# Side-chain swaps in a minibinder against a Lokiarchaeota DUF3303 protein

A phenylalanine set between two lysines marks the site studied here, on a strand of the DUF3303 domain-containing protein from Candidatus Lokiarchaeota archaeon. All structures and binding outcomes below came from computational prediction, and none was measured in an experiment.

Target sequence: MVHIEVTSWFPSLKNQEVTDKYLAILQDPGMPSTVKSLKIFTKAHRKGYQTKAYLEIEPGKLDEAFTDLAPIMALFSEIEGYSFEYGIALSIEESLAAQQ

Starting binder, 86 residues: GFQLRFFEDDDDDVWLELDLSDLDADDLREAGNAFVLQIGISAFLSMPGRGSLPEVIEEAEELLERYNSPISIEEVIELLERLLGA

The predicted pose of the binder on its target:
Amino acid sequence: MVHIEVTSWFPSLKNQEVTDKYLAILQDPGMPSTVKSLKIFTKAHRKGYQTKAYLEIEPGKLDEAFTDLAPIMALFSEIEGYSFEYGIALSIEESLAAQQ
Amino acid sequence: GFQLRFFEDDDDDVWLELDLSDLDADDLREAGNAFVLQIGISAFLSMPGRGSLPEVIEEAEELLERYNSPISIEEVIELLERLLGA
């Protein structure tokens, strides 16, 4: 099963703002219909926080899922100091274990 | 309710897992508190001299069960400091 991996970084001063935006998006518009599951892993480090969100995508729907995610990630990018990268993962455990 | 799980990577860094796969409308407040707890625990564990990971997770899960309203990251850190690191 293919996952979109969204790796994000944000400063400690933005913790509450990131959390509030996450909750707002989950409430409206909610998770995209192309996403079958969502798991979020968070680690603190000296520059703030790093998160890895793993979105399990319905087979054959990867392009549609990226299209659905673009406006969501644009909302997070409005937060000063927030940055992100997309990736693809076949195994969450292998991808997360290999992180440096 | 949500359970907090953790994962250690190959460098022994601890990642806290939040699973939002089965979220429904009645769970949104609890999911929000779980996300805040995830961040607060991560911040607490990054500080020197804090309690052991199992102790921090246990206290955080009790906080999640008690709160029916939004909780702030600062409140999480303060509560953990009183309970574990005072």

In the starting model, the second strand of a binder hairpin paired with target residues L38 to T42. The hairpin turn approached the target's C-terminal helix, and the binder's first helix lay against target T19, Y22 and Y49. A script chose the swaps, all in the binder, and each candidate was compared with the parent, the best design up to that point.

## The paired strand and the binder helices

The first candidate combined L18→Y and L28→Y. L18 had formed a backbone hydrogen bond with target I40, and L28, in the first helix, had rested on target L26 and Q27. Predicted affinity fell. The complex could not be placed reliably. Either tyrosine may have been too bulky for a leucine's space, but their effects were not separated.

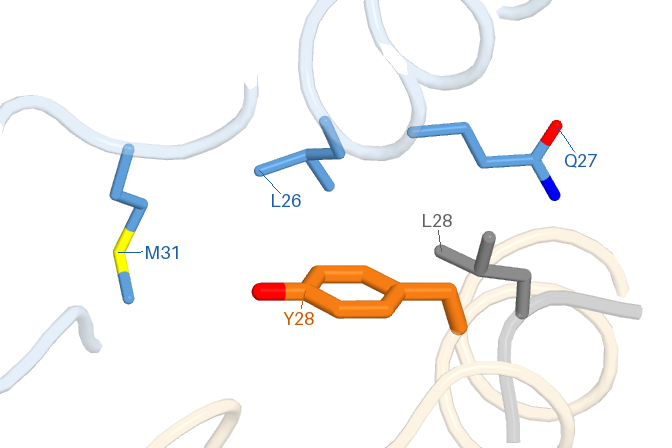
L28→Y near target L26, Q27 and M31, with the old side chain gray, the new one orange and target residues blue, as in all close-ups. These views use one predicted model apiece and draw its polar contacts as dashes; the description keeps to bonds found in a majority of the models.

S42→A removed a hydroxyl from a first-helix residue that lay against target Y49. Predicted affinity was essentially unchanged, and the parent was kept. The alanine only grazed target T42 and A44, suggesting that the serine had contributed little that another small residue could not.

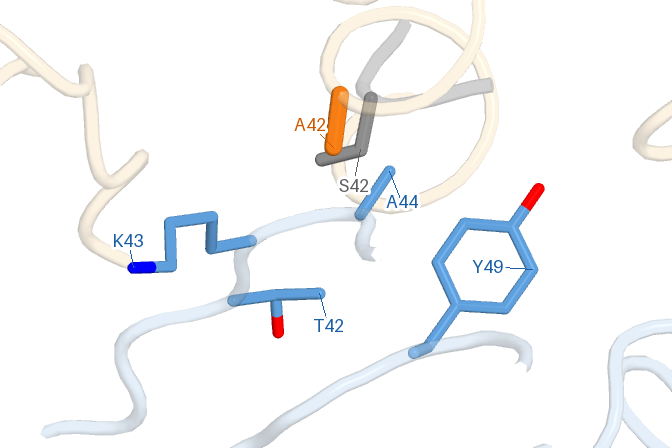
S42→A with target T42, K43, A44 and Y49.

E74→H altered a third-helix position with no persistent target contact. The calculation made no real distinction between candidate and parent. Histidine also stayed clear of the target, which probably explains why losing the charge mattered so little.

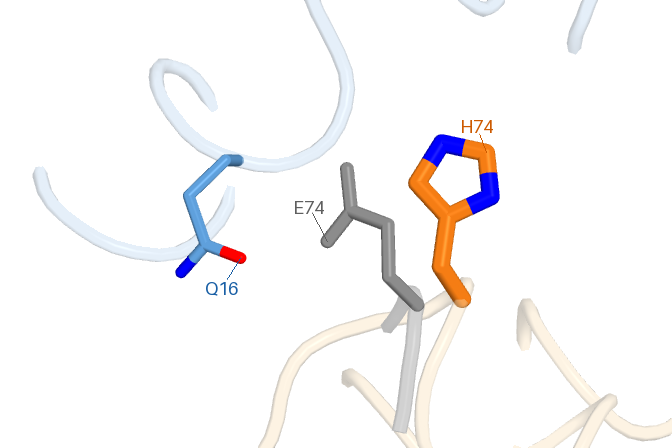
E74→H with target Q16.

## The hairpin and its turn

D10→M and W15→D were tested together. In the turn, D10 had touched target A97 and hydrogen-bonded to it through the backbone. W15, on the second strand, had spread across target F41, T42, K43, Q50, K52, L96 and Q99. Predicted affinity fell sharply. No dependable binding mode emerged. A small charged residue could hardly cover the surface that the indole ring had, although the methionine may also have contributed.

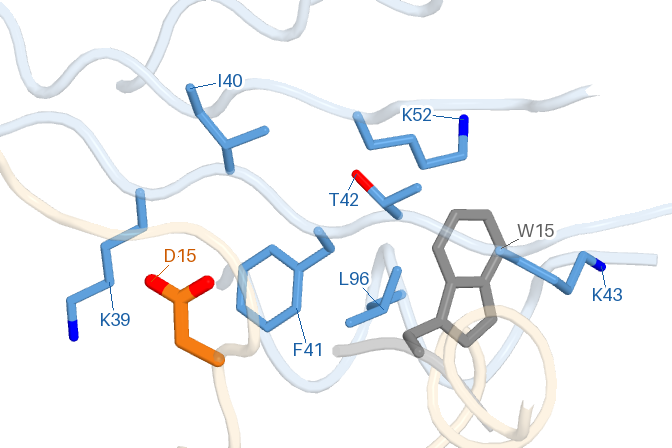
W15→D, laid onto the parent's pose, with target K39 to K43, K52 and L96.

The next candidate carried D9→E and E17→Q. D9 had made a salt bridge with target K43 and touched A97, while E17 had bridged to target K39 and lain against F41. The pair was disfavored by the calculation, and its placement was uncertain. Lengthening one acid and neutralizing the other could each have weakened a pairing with lysine.

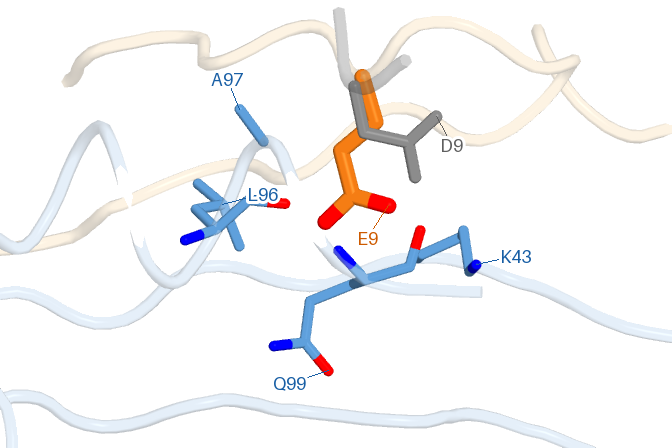
D9→E, laid onto the parent's pose, with target K43, L96, A97 and Q99.

D11→V changed a turn residue that only brushed target Q99 and Q100. Predicted affinity declined, and the model no longer settled on a reliable complex. Such faint contacts did not explain the loss. Aspartate suits tight turns better than branched valine does, so the shape of the hairpin may have been affected.

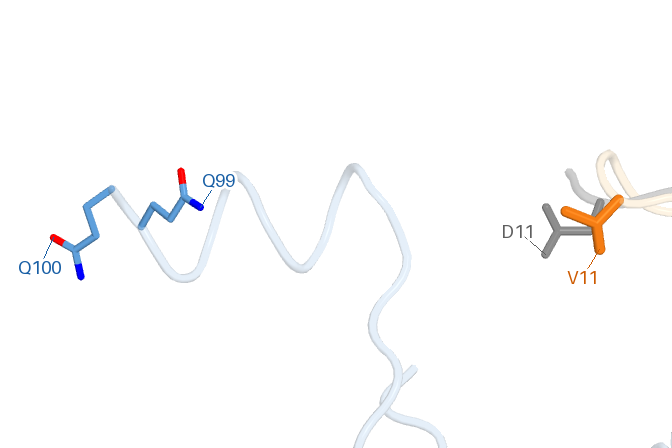
D11→V with target Q99 and Q100.

D9→F put an aromatic ring in place of the acid that paired with target K43 and touched A97. The calculation disfavored this candidate. Its contacts could not be assigned with confidence, but phenylalanine cannot form a salt bridge and may have crowded the approach to the target's terminal helix.

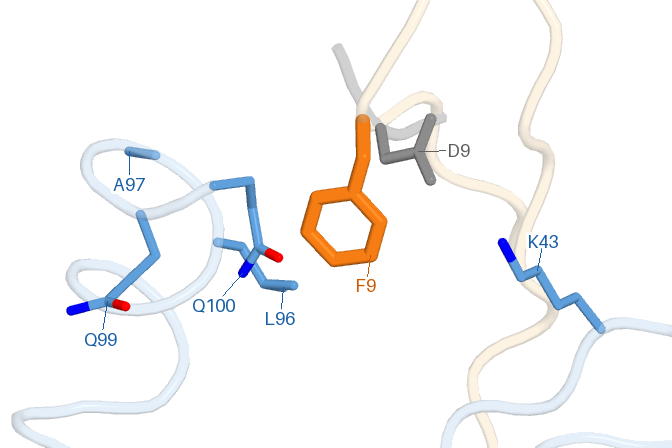
D9→F with target K43, L96, A97, Q99 and Q100.

F7→I and L18→E altered both hairpin strands. F7 had leaned on target L96 and A97, and L18 had been backbone-bonded to target I40. A large drop in predicted affinity followed, with no trustworthy pose. Isoleucine may have fallen short of the helix, or glutamate may have brought charge into a nonpolar environment; the candidate could not distinguish these explanations.

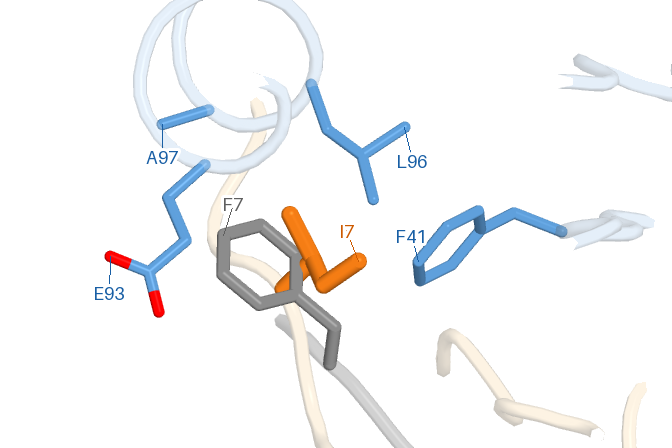
F7→I, laid onto the parent's pose, with target F41, E93, L96 and A97.

E17→K reversed the charge of the residue that bridged to target K39 and touched F41. Predicted affinity fell, and the binder's position became uncertain. The loss of the acid was a plausible cause, perhaps compounded by repulsion between the two lysines.

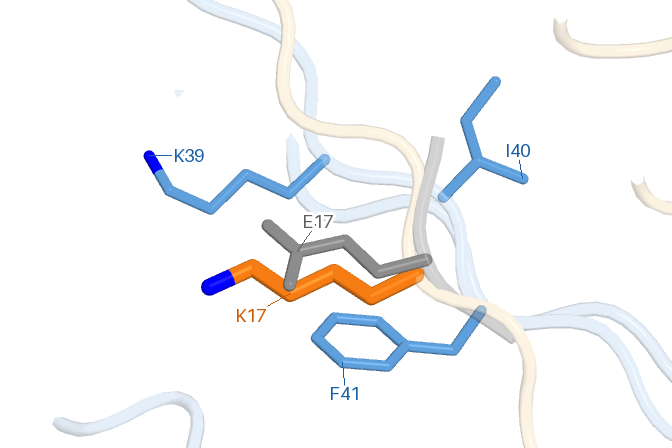
E17→K with target K39, I40 and F41.

L18→R was a single swap at the residue whose backbone paired with target I40. It was strongly disfavored by the calculation, which found no convincing complex. Arginine can make the same backbone bond, so the side chain was the likely problem. All three replacements tried here were more polar than leucine, consistent with a need for compact, nonpolar packing behind the paired strand, though only this one was tested alone.

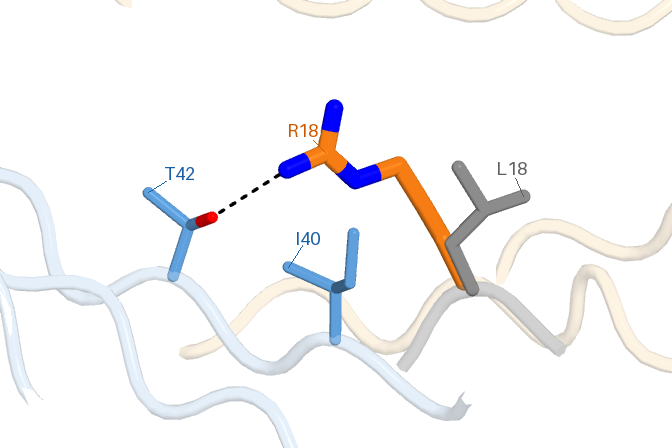
L18→R with target I40 and T42.

## Where the first helix meets the paired strands

D11→E was combined with Q38→Y. D11 had lightly touched target Q99 and Q100. Q38, in the first helix, had hydrogen-bonded to the backbone of target I40 and to T42, against which it also packed. Predicted affinity went down, and the docking was unresolved. Tyrosine probably could not reproduce the amide's hydrogen bonds, but the turn swap remained a suspect, given the earlier result with valine.

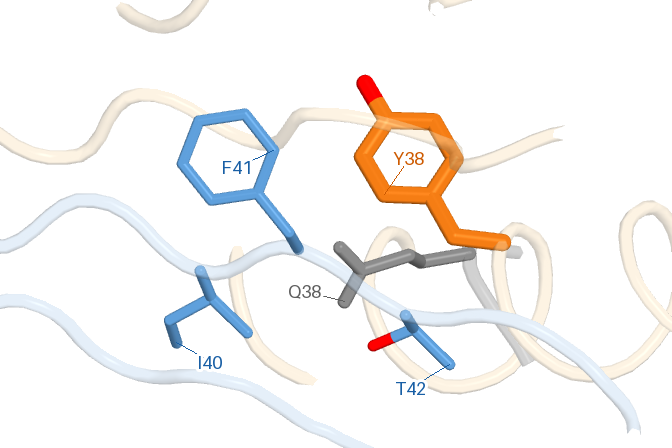
Q38→Y with target I40, F41 and T42.

E17→T shortened and neutralized the side chain that met target K39 and F41. The calculation favored the parent and gave the candidate no reliable placement. Threonine generally suits strands, but like glutamine and lysine it lacks a negative charge. That shared loss offered the simplest explanation for the results at this position.

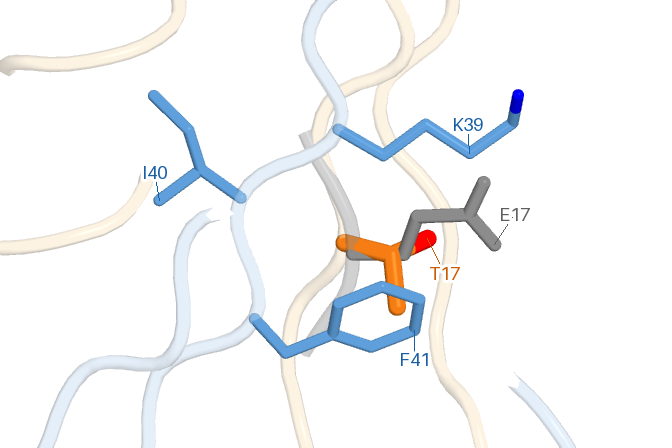
E17→T with target K39, I40 and F41.

L16→V and I39→M came next. L16 had made a backbone hydrogen bond with target T42, and I39, in the first helix, had touched target N15 and Y49. Predicted affinity rose substantially, and this candidate became the parent.

V16 retained the backbone bond. M39 packed against target F10 and Y49, and a backbone hydrogen bond linked it to Y49. Binder F35 also reached target L26 and binder I73 reached Q16, while binder A43 lost contact with Y49. Flexible methionine may have fitted the aromatic pair better, and valine may have steadied the strand, but neither swap was tested alone.

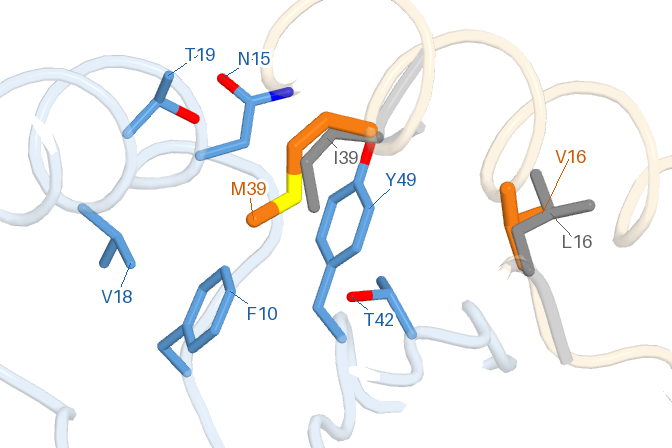
I39→M and L16→V with target F10, N15, V18, T19, T42 and Y49.

## The helical side and the interface margins

L63→M changed a second-helix residue that had no steady contact with the target. Predicted affinity dropped steeply. M63 touched target T19, and binder D9, M39 and S46 gained contacts with target Q99, N15 and A44, respectively. However, binder F35 lost target L26, and binder I73 lost N15 and Q16. These scattered changes suggested that the binder's helices had shifted.

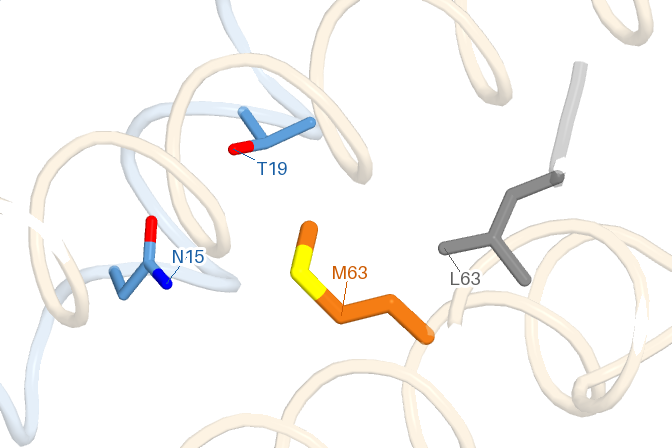
L63→M with target N15 and T19, the parent binder laid onto the new pose.

D9→Y again replaced the partner of target K43, this time in the parent carrying V16 and M39. The calculation disfavored it heavily, and no pose could be trusted. Together with the phenylalanine and glutamate candidates, this suggested that the position suited a short acid, though the evidence for length came only from a double swap.

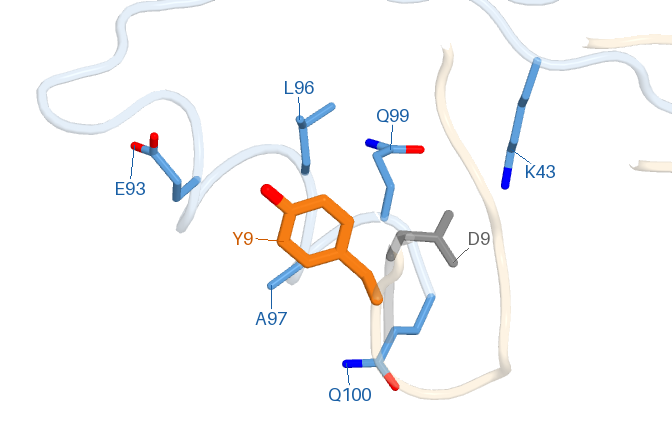
D9→Y with target K43, E93, L96, A97, Q99 and Q100.

I73→R introduced a charge in the third helix, where isoleucine had packed against target N15 and Q16. The result was a large fall in predicted affinity. Arginine made no lasting target contact, and binder F35 lost target L26, although binder M39 gained N15. The long, charged side chain apparently could not replace the compact nonpolar contact.

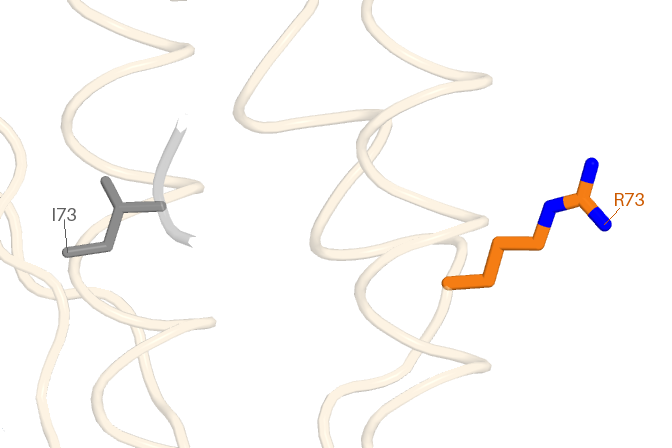
I73→R, the parent binder laid onto the new pose, with no target residue near enough to draw.

V36→H altered a first-helix residue that only skimmed target Q16 and T19 in the parent. Predicted affinity rose, and the swap was carried forward with V16 and M39.

H36 packed against target Q16 and hydrogen-bonded to it, probably because the longer, polar side chain could engage an amide that valine could not. Binder D19 gained a salt bridge with target K39, and binder L20 gained contact with I40. Binder L28 parted from target L26 and Q27, and binder I73 from Q16.

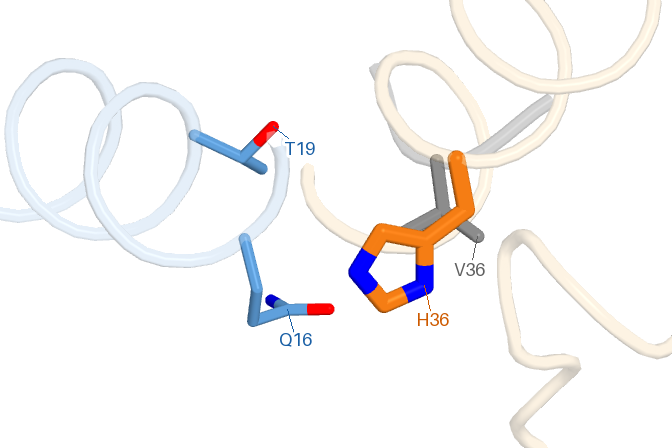
V36→H with target Q16 and T19.

L63→M was then tested in the H36 parent, where the leucine still had no steady target contact. It was strongly disfavored by the calculation. This time methionine stayed off the target. Binder D9 and D19 lost their salt bridges, F35 again lost target L26, and binder R5 came near the like-charged target K39. New contacts from binder F7 to target F41 and binder L28 to target L26 evidently did not compensate. Both L63→M candidates pointed to an indirect effect, perhaps through the binder's own packing.

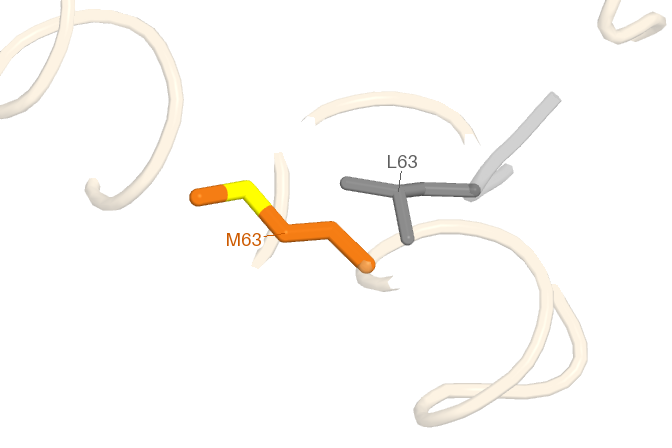
L63→M, the parent binder laid onto the new pose, with no target residue near enough to draw.

F6→L and L45→A trimmed residues in the first strand and first helix, neither in regular contact with the target. Predicted affinity fell. The new side chains also stayed off the target. Binder F7 gained target F41 and binder L28 gained L26, but binder D9, S46 and I73 lost target K43, A44 and N15, respectively. Removing nonpolar bulk may have loosened the scaffold, though neither swap could be singled out.

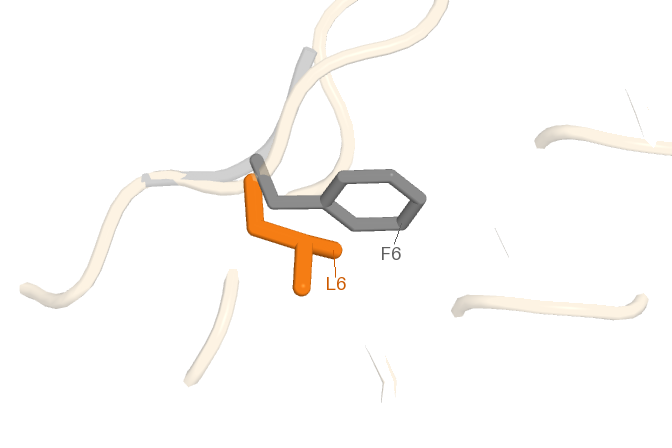
F6→L, with no target residue near enough to draw.

## The interface as a whole

The best design carried L16→V, V36→H and I39→M. Its predicted affinity was far above that of the start, and its interface was modelled with confidence.

Final binder: GFQLRFFEDDDDDVWVELDLSDLDADDLREAGNAFHLQMGISAFLSMPGRGSLPEVIEEAEELLERYNSPISIEEVIELLERLLGA

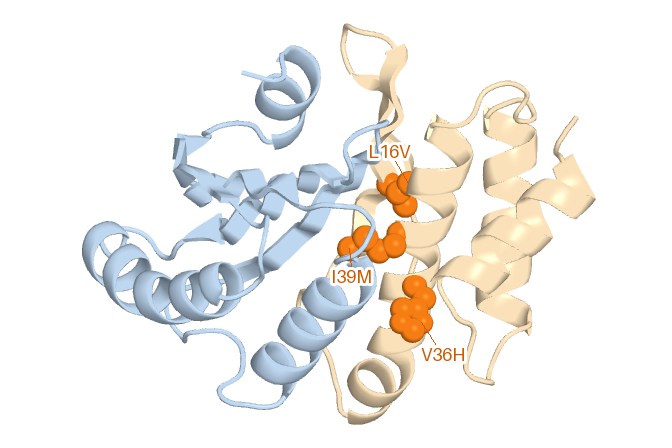
The final complex, with the target pale blue, the binder pale orange and the side chains that differ from the start shown as orange spheres.

The predictions favored a binder strand whose residues 16, 18 and 20 paired through the backbone with target T42, I40 and L38, with leucine retained at 18. The best design placed aromatic W15 over target F41 and F7 against target L96 and A97, though both were changed only in double swaps. Acids were favored near the target's lysines. Binder D9 and D13 bridged to K43 and D19 to K39, while E17, which resisted replacement, ended up packing on F41 without its original salt bridge.

On the helical side, the favored arrangement had a flexible nonpolar residue at binder position 39 against target F10 and Y49, introduced together with V16. It also had a hydrogen-bonding side chain at 36 facing target Q16 and a compact nonpolar one at 73 by target N15. Binder F35 covered target T19, Y22, L23, L26 and I40, and the amide of binder Q38 bonded to target I40 and T42.

The predictions argued against aromatic rings at binder position 9, valine at 11, loss of the acid at 17, and arginine at 18 or 73. They also disfavored methionine at 63 and trimming 6 and 45 together, although the original residues made no steady target contact. Only S42→A and E74→H left predicted affinity about where it had been.